The surface that the binder covered on translation initiation factor 1 from Marseillevirus LCMAC202 was a stretch of β-strands and an adjoining helix, with hydrophobic side chains at its centre and basic ones around its edge. Every structure and binding outcome described here came from prediction, and none was measured.

The target sequence, possibly a single domain of the protein, was: MNTLNFTAKNPFNPVNIDEDDQKTYKLHLHVQQRNARQRITTLTGLPNTYDFKTLLKDIKKRYCCSGFVADDLKATDNRFNKLLQFTGDQRNSIAKYLVAQKVAEQKDITIHGY

The starting design, an 82-residue minibinder, was: PNYIEFLDFIDKEAENGKNDKKFEELLDELLDLFWKLLDRADDDDIDDETIQQIMELAIIAIKTKNVELIEKVKEMFKEILN

Predicted structure:
């Protein structure tokens, strides 16, 4: 019986390198200008197992905006293949929220400008 | 549903038609209503098939550049939101 084969085989690194990013993943906030007088903020980098519904509901309530989750067609990693879009330029508000809720550290959030 | 493609389509059509202020205003109103529809879909109040059908109808109407047809689509969005 090969008992060395399962969960205890990497106690120092409980996952291999591919899974150590559960706490340290890079988040990106982009803004784009619509032709109307509106802007849209896009958040990428959260793992696809995240509770997006709760996150969306809280952000939309706090910052009085609309938003949705969608597939990120540009993603190359199936673990991070979702994006969130929100009405308005919510880059700074969302970054502050994510740090306050301990979803990410400021150093792991990149705010992209115009 | 392909929300991002729809939003990109509306933005492109608004840019193409910005010499027609009524057309541009209608597209802005449709976008505002569409965001509300997305919020309702996020709450599971509207199914994906319904959202897909109204997006396709809006695309057809907007491609005609017919203000009267676009007004009818706008009223349909409002009826769904009620």
């Amino acid at each position: 019986m090969n008992t060395l084969n399962f969960t205890a085989k990497n106690p120092f690194n409980p996952v291999n390198i591919d899974e150590d990013d559960q706490k340290t993943y890079k988040l990106h906030l982009h803004v784009q200008q619509r032709n109307a007088r509106q802007r849209i903020t896009t958040l990428t980098g959260l793992p696809n197992t995240y509770d997006f519904k709760t996150l969306l509901k809280d952000i939309k309530k706090r910052y009085c905006c609309s938003g949705f989750v969608a597939d990120d067609l540009k993603a190359t990693d199936n673990r991070f293949n979702k994006l969130l879009q929100f009405t308005g330029d919510q880059r700074n508000s969302i970054a502050k929220y994510l740090v306050a809720q301990k979803v990410a550290e400021q150093k792991d959030i990149t705010i992209h400008g115009y | 549903p392909n929300y991002i493609e729809f939003l990109d389509f509306i933005d492109k059509e608004a840019e193409n038609g910005k010499n027609d202020k009524k057309f541009e205003e209608l597209l802005d109103e449709l976008l505002d209503l569409f965001w509300k529809l997305l919020d309702r879909a996020d709450d599971d109040d509207i199914d994906d098939e319904t959202i897909q059908q109204i997006m396709e109808l809006a695309i057809i109407a907007i491609k005609t550049k017919n203000v009267e047809l676009i007004e009818k689509v706008k009223e349909m969005f409002k009826e769904i939101l009620n």

Tyr3, Ile4 and Leu7 on the binder's first helix and Trp35 and Leu38 on its second gathered around the target's Phe68. Binder Asp39 and Asp42 formed salt bridges with target Lys60, and binder Asp44 with target Lys53. This design served as the first lead, and each round altered the current lead and was compared with it.

Carrying L31S, the binder of round 1 was predicted to attach more firmly. Leu31, on the second helix, had made no steady target contact, and serine only grazed target Arg34. Elsewhere, binder Asn2 gained a hydrogen bond to the backbone of target Asp71 and contact with Leu73, while a few interactions lapsed, including the Asp42 salt bridge. Removing a bulky side chain may have let the binder settle differently. L31S was carried forward.

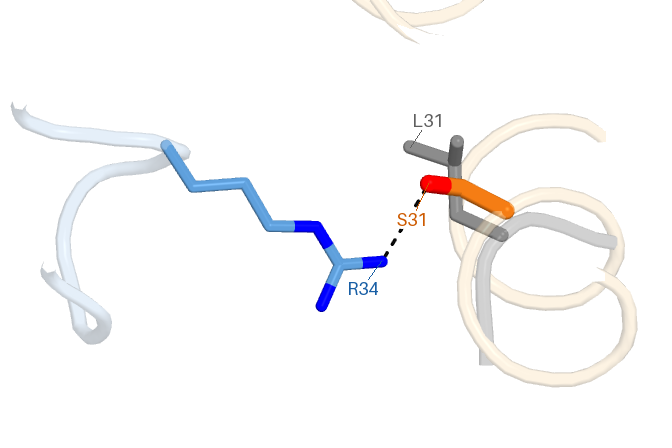
L31S near target Arg34, with the old binder laid onto the new pose, the old side chain in gray, the new in orange and target residues in blue. In every panel, a dashed line is a polar contact in that particular model; only those that persist from model to model count as bonds in the text.

Round 2 combined D39S and D42N, giving what was likely a poorer binder than the current lead. Asp39 had paired with target Lys60 and hydrogen-bonded to the backbone of Gly67, whereas Asp42 had only brushed Lys53, Leu56 and Val69. The variant could not be placed with confidence. Losing negative charge beside the target's lysines was a plausible cause, though the two changes could not be separated.

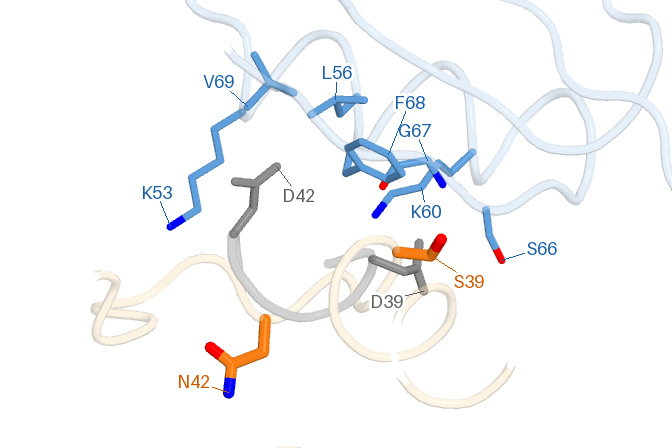
D39S and D42N laid onto the earlier pose, near target Lys53, Leu56, Lys60 and Gly67.

In round 3, the model suggested that L7I with D39N left affinity far lower than before. Leu7 had rested against target Phe68, and no reliable pose emerged for the variant. Isoleucine branches closer to the backbone than leucine, and asparagine keeps the shape of aspartate without the charge that attracts Lys60, so either could have been responsible.

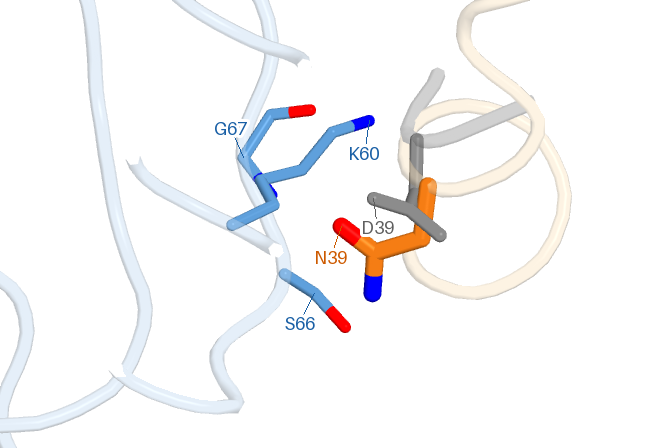
D39N laid onto the earlier pose, near target Lys60, Ser66 and Gly67.

W35F, in round 4, presumably made the binder inferior to the current lead. Trp35 had stretched across target Ile40, Ser66, Phe68, Gln85, Phe86 and Thr87, but phenylalanine reached only Gln38, Ile40 and Thr87. The binder shifted, gaining hydrogen bonds to target Gln38 and losing the contacts of its own Asn2. The smaller ring apparently could not cover the strands as the indole had.

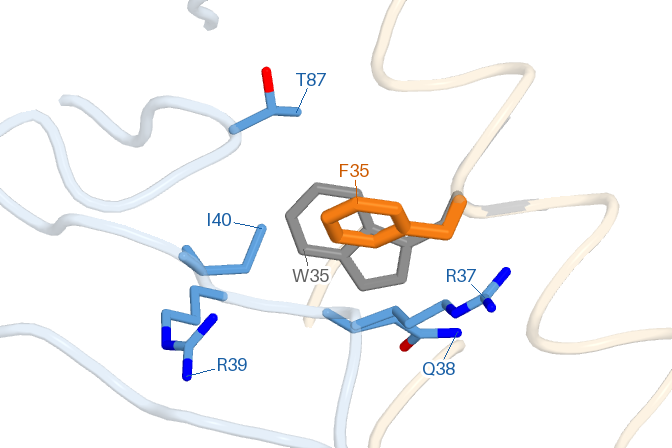
W35F near target Gln38, Ile40 and Thr87, with the old binder laid onto the new pose.

The changes of round 5, L38I and D42E, likely disfavored complex formation. Isoleucine lay against target Phe68 as leucine had, and the longer glutamate now reached that ring too. Binder Asn2 again lost its hold on target Asp71 and Leu73, despite gains elsewhere. A charged group beside an aromatic ring or altered branching at position 38 might have disturbed the fit.

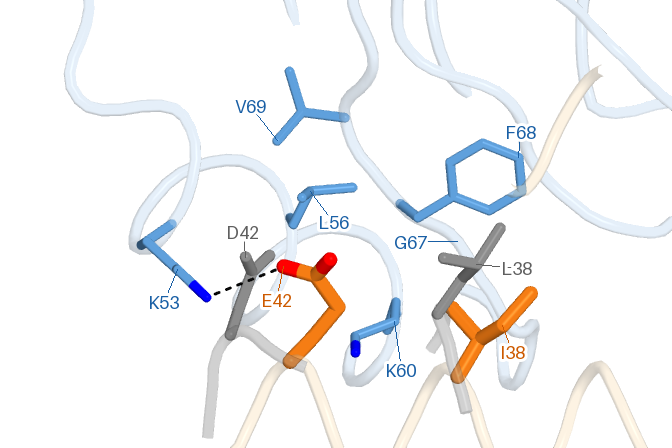
L38I and D42E near target Lys53, Leu56, Lys60 and Phe68.

Predicted affinity fell sharply in round 6, for the variant with N2A and L7I. Alanine could not supply the side-chain hydrogen bonding of Asn2, in the loop before the first helix, and isoleucine again reshaped a contact with target Phe68. With no dependable pose and both changes present, neither could be singled out.

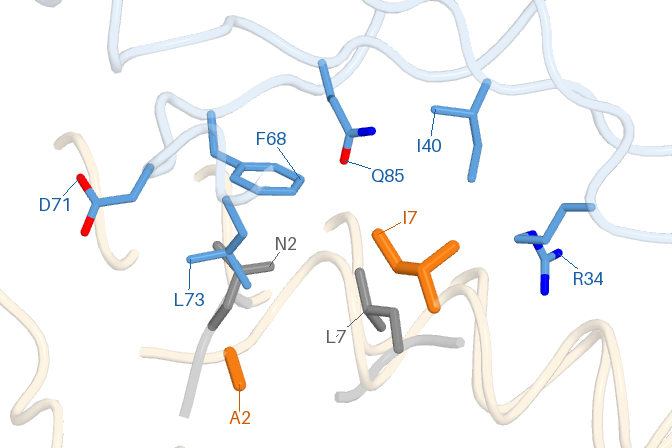
N2A and L7I near target Phe68, Asp71 and Leu73.

With E5D and D42N, the binder of round 7 was expected to attach less firmly. Shortening Glu5, on the first helix, reduced its packing against target Leu73 to a light touch. Asn42 met target Leu56 and Phe68 and hydrogen-bonded to the Gly67 backbone, while binder Asp39 lost a backbone hydrogen bond to Lys60. The added contacts may not have offset the loss of charge near the lysines.

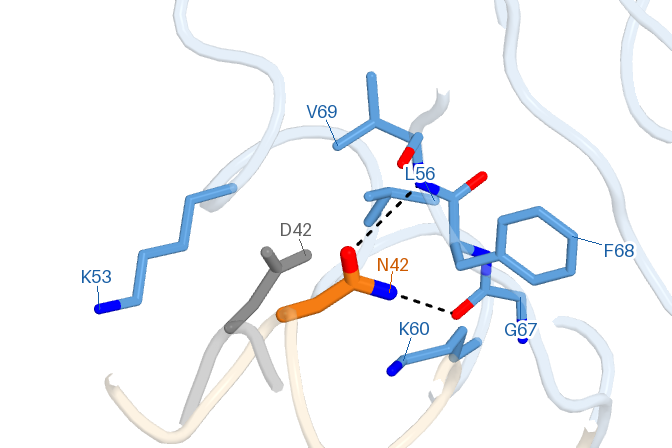
D42N near target Leu56, Lys60, Gly67 and Phe68.

Round 8 introduced N2W alone and likely produced a much poorer binder. Asn2 had hydrogen-bonded to the backbone of target Asp71 while lying against Leu73, and the tryptophan variant had no trustworthy pose. The site seemed to suit a small polar amide, a reading that also fitted the earlier alanine variant.

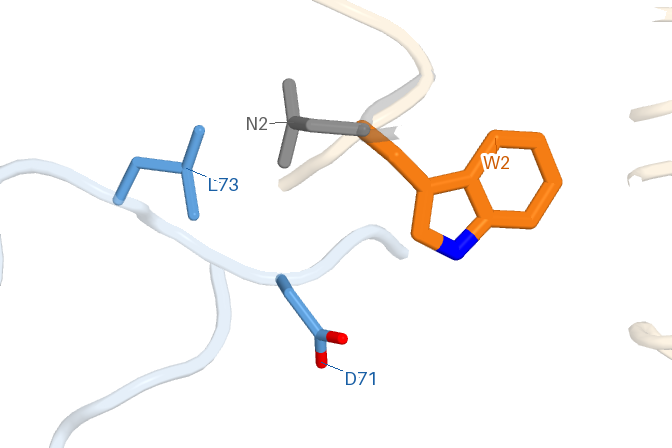
N2W laid onto the earlier pose, near target Asp71 and Leu73.

For round 9, the model suggested that L7V with S31P lowered affinity greatly. Valine offered less reach toward target Phe68 than leucine, and proline, replacing a serine that only skimmed Arg34, risked distorting the second helix. The binder's placement was again uncertain. Leu7 had been replaced only alongside other changes, so its importance remained an inference.

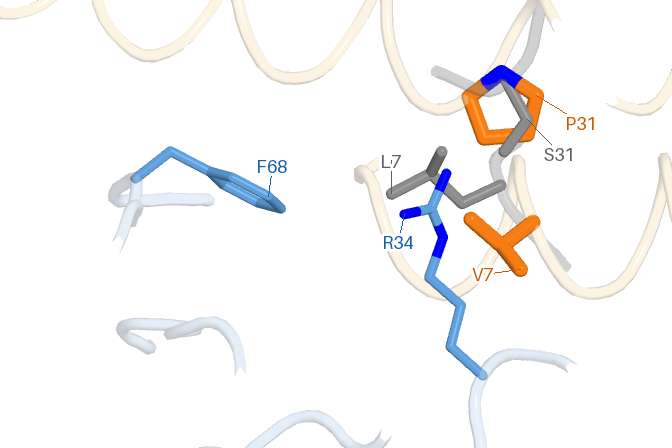
L7V and S31P laid onto the earlier pose, near target Arg34 and Phe68.

In round 10, I4V and D32N presumably made the binder superior to the current lead. Ile4 had touched target Phe68, Ala70, Leu83 and Gln85, of which valine retained only Leu83. Asp32, on the second helix, had lacked a steady partner, whereas asparagine hydrogen-bonded to target Arg34. That bond may have outweighed the reduced packing, or valine may simply have fitted more easily. Both changes were kept.

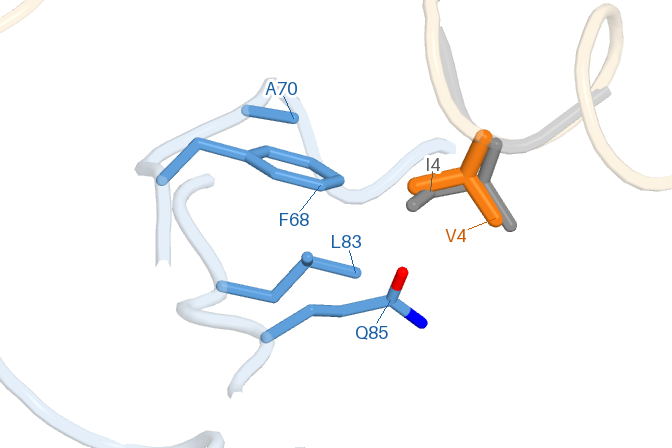
I4V near target Phe68, Ala70, Leu83 and Gln85.

N2R and N32R, tested in round 11, likely disfavored complex formation strongly. They replaced the asparagines that had hydrogen-bonded to the target's Asp71 backbone and Arg34, and no convincing pose was found. Arginine may have been too long for position 2 or repelled by Arg34 at position 32.

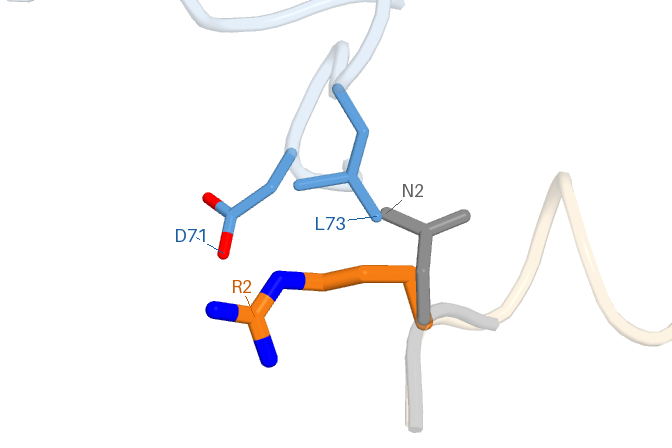
N2R near target Asp71 and Leu73.

Predicted affinity went up in round 12 with D28E and D44G. Position 28, on the second helix, exchanged a faint contact with target Arg34 for one with Asn35, and loop position 44 had no steady contact before or after. These contacts did not explain the gain. Elsewhere, binder Tyr3 and Val4 regained target Phe68, and Asp39 recovered its hydrogen bond to Ser66 while losing a backbone one to Lys60. The pair joined the lead.

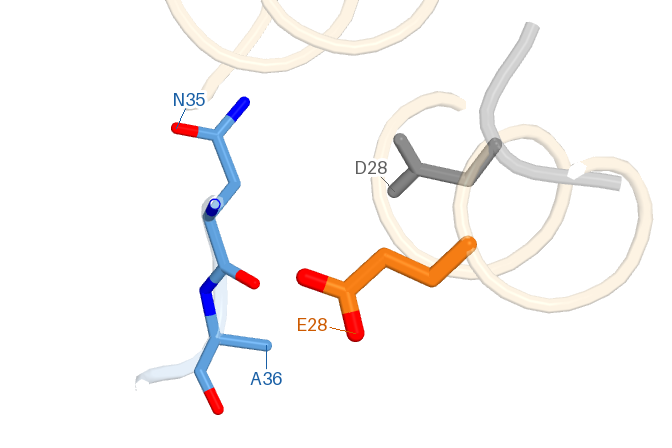
D28E near target Asn35 and Ala36.

Carrying D11A, the binder of round 13 was predicted to attach more firmly. Asp11, on the first helix, had both packed against target Arg34 and formed a salt bridge with it, and alanine kept only the packing. Exposed salt bridges often contribute little, and alanine favors helices more than aspartate does, which might account for the result. D11A was retained.

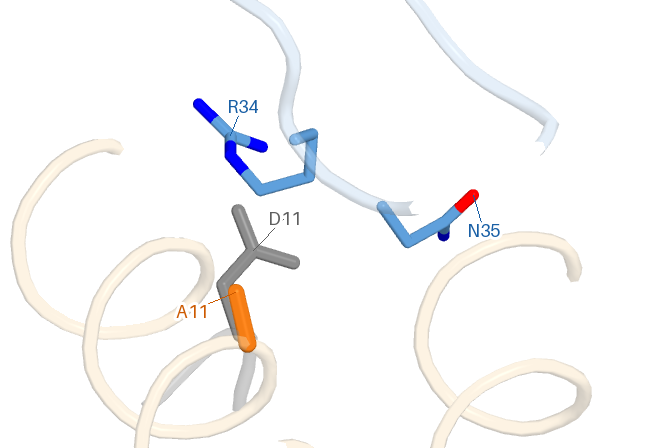
D11A near target Arg34 and Asn35.

Round 14 made the change Y3H, likely yielding a far poorer binder than the current lead. Both tyrosine and histidine lay against target Phe68, so the contacts alone offered no explanation. The smaller, more polar imidazole may have been a weaker partner for that hydrophobic ring.

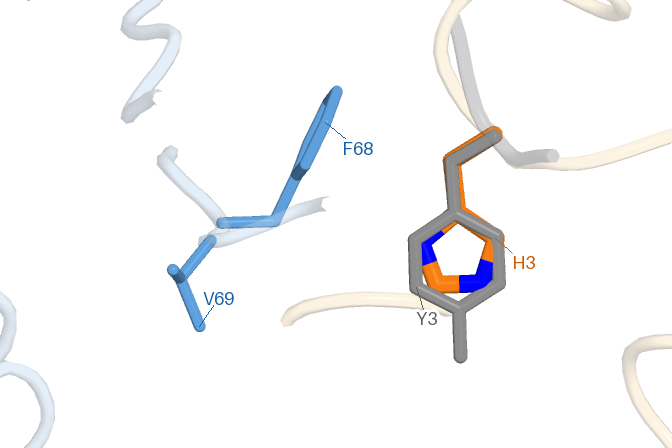
Y3H near target Phe68 and Val69.

The model suggested that E28D with D39S, in round 15, left affinity much lower. In the current lead, Glu28 lay against target Asn35 and formed a salt bridge with Arg37; the shorter aspartate kept only the former. Ser39 merely brushed target Lys60 and Ser66, giving up the salt bridge and hydrogen bonds of Asp39, and binder Asp42 lost a backbone hydrogen bond to Lys53. Either change could have contributed.

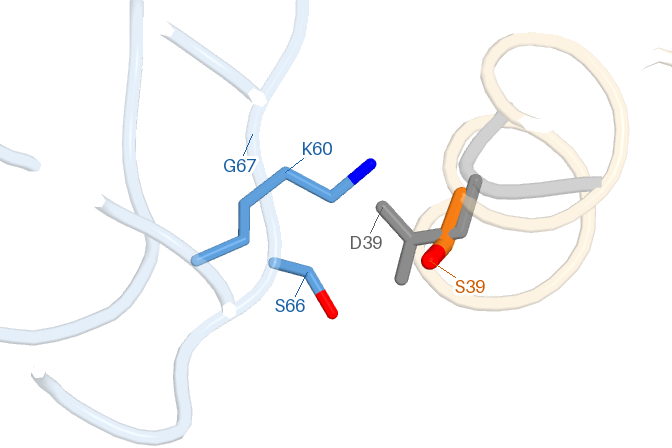
D39S near target Lys60, Ser66 and Gly67.

E5T, in round 16, presumably left the binder on par with the current lead. Threonine made only slight contact with target Leu73, where glutamate had packed against it. That contact therefore seemed dispensable, hinting that D42N had mattered more than E5D in round 7. The lead kept Glu5.

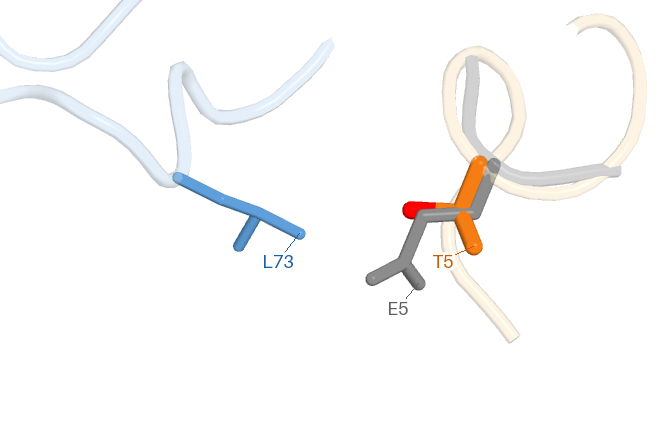
E5T near target Leu73.

In round 17, E28T and W35V likely worked heavily against complex formation. Threonine lost the salt bridge to target Arg37, and valine only grazed target Arg34, Ser66 and Thr87 in place of the broad footprint of tryptophan. Given the result with W35F, the loss of the indole probably contributed, although its share was not isolated.

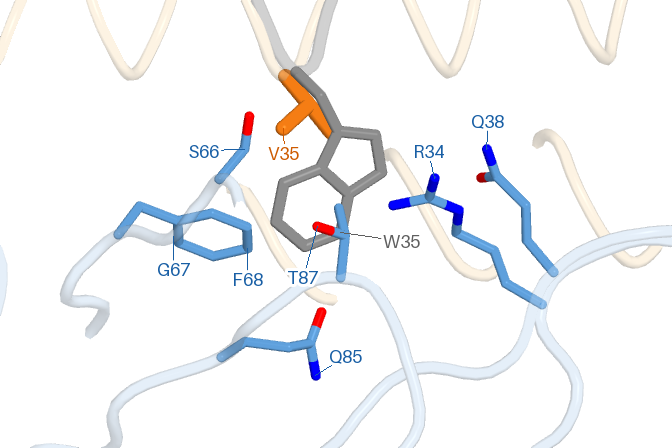
W35V near target Arg34, Ser66, Phe68 and Thr87.

Predicted affinity dropped steeply in round 18, with D39S alone. The salt bridge to target Lys60 and the hydrogen bonds to Ser66 and the Gly67 backbone gave way to marginal contacts. This change was thus sufficient for a loss like that of round 15, and together with the asparagine variant it pointed to a need for the carboxylate.

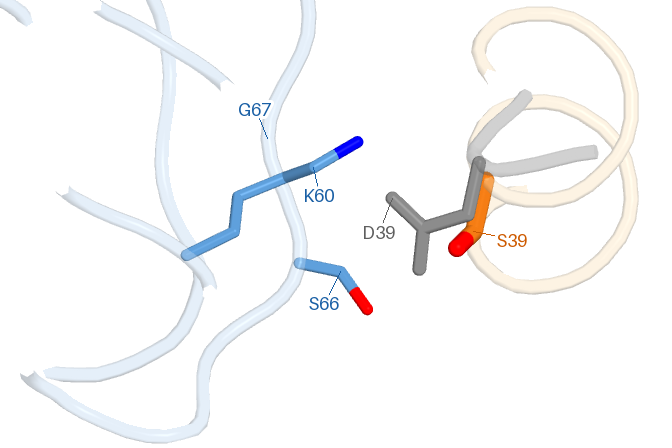
D39S near target Lys60, Ser66 and Gly67.

The best design overall was the lead from round 13, which carried I4V, D11A, D28E, L31S, D32N and D44G. It had a confidently modelled interface and was predicted to bind far better than the starting design.

Its sequence was: PNYVEFLDFIAKEAENGKNDKKFEELLEELSNLFWKLLDRADDGDIDDETIQQIMELAIIAIKTKNVELIEKVKEMFKEILN

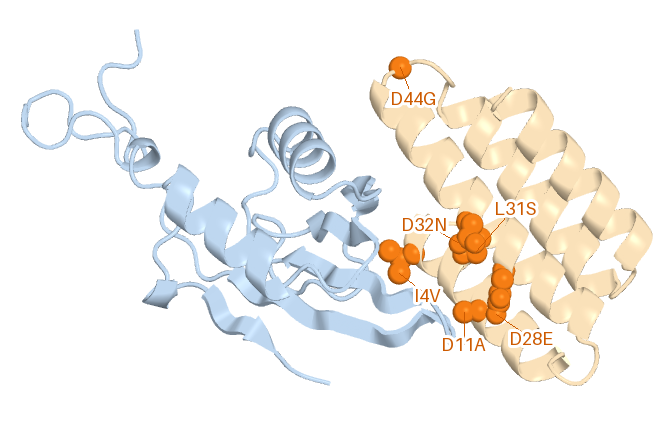
The final complex, with the target in pale blue, the binder in pale orange and the side chains that differ from the start as orange spheres.

The predictions favored a binder that surrounded the target's Phe68 with aromatic and aliphatic side chains and anchored that core with polar contacts. The clearest preferences, each supported by a single change, were for tryptophan at binder position 35 to span the strands, tyrosine at 3 against Phe68, aspartate at 39 to engage Lys60, Ser66 and Gly67, and asparagine at 2 for the Asp71 backbone. Paired changes gave weaker support to leucines at 7 and 38, aspartate at 42 near the target's lysines, and glutamate at 28, long enough to reach target Arg37. Small residues were favored at 11 and 31, near target Arg34, which paired with binder Asp8 in the final design, while position 5 tolerated threonine. The changes to avoid, on these predictions, were smaller side chains at 3 or 35, loss of the charge at 39, bulk at 2 and, less certainly, β-branched replacements for the leucines beside Phe68.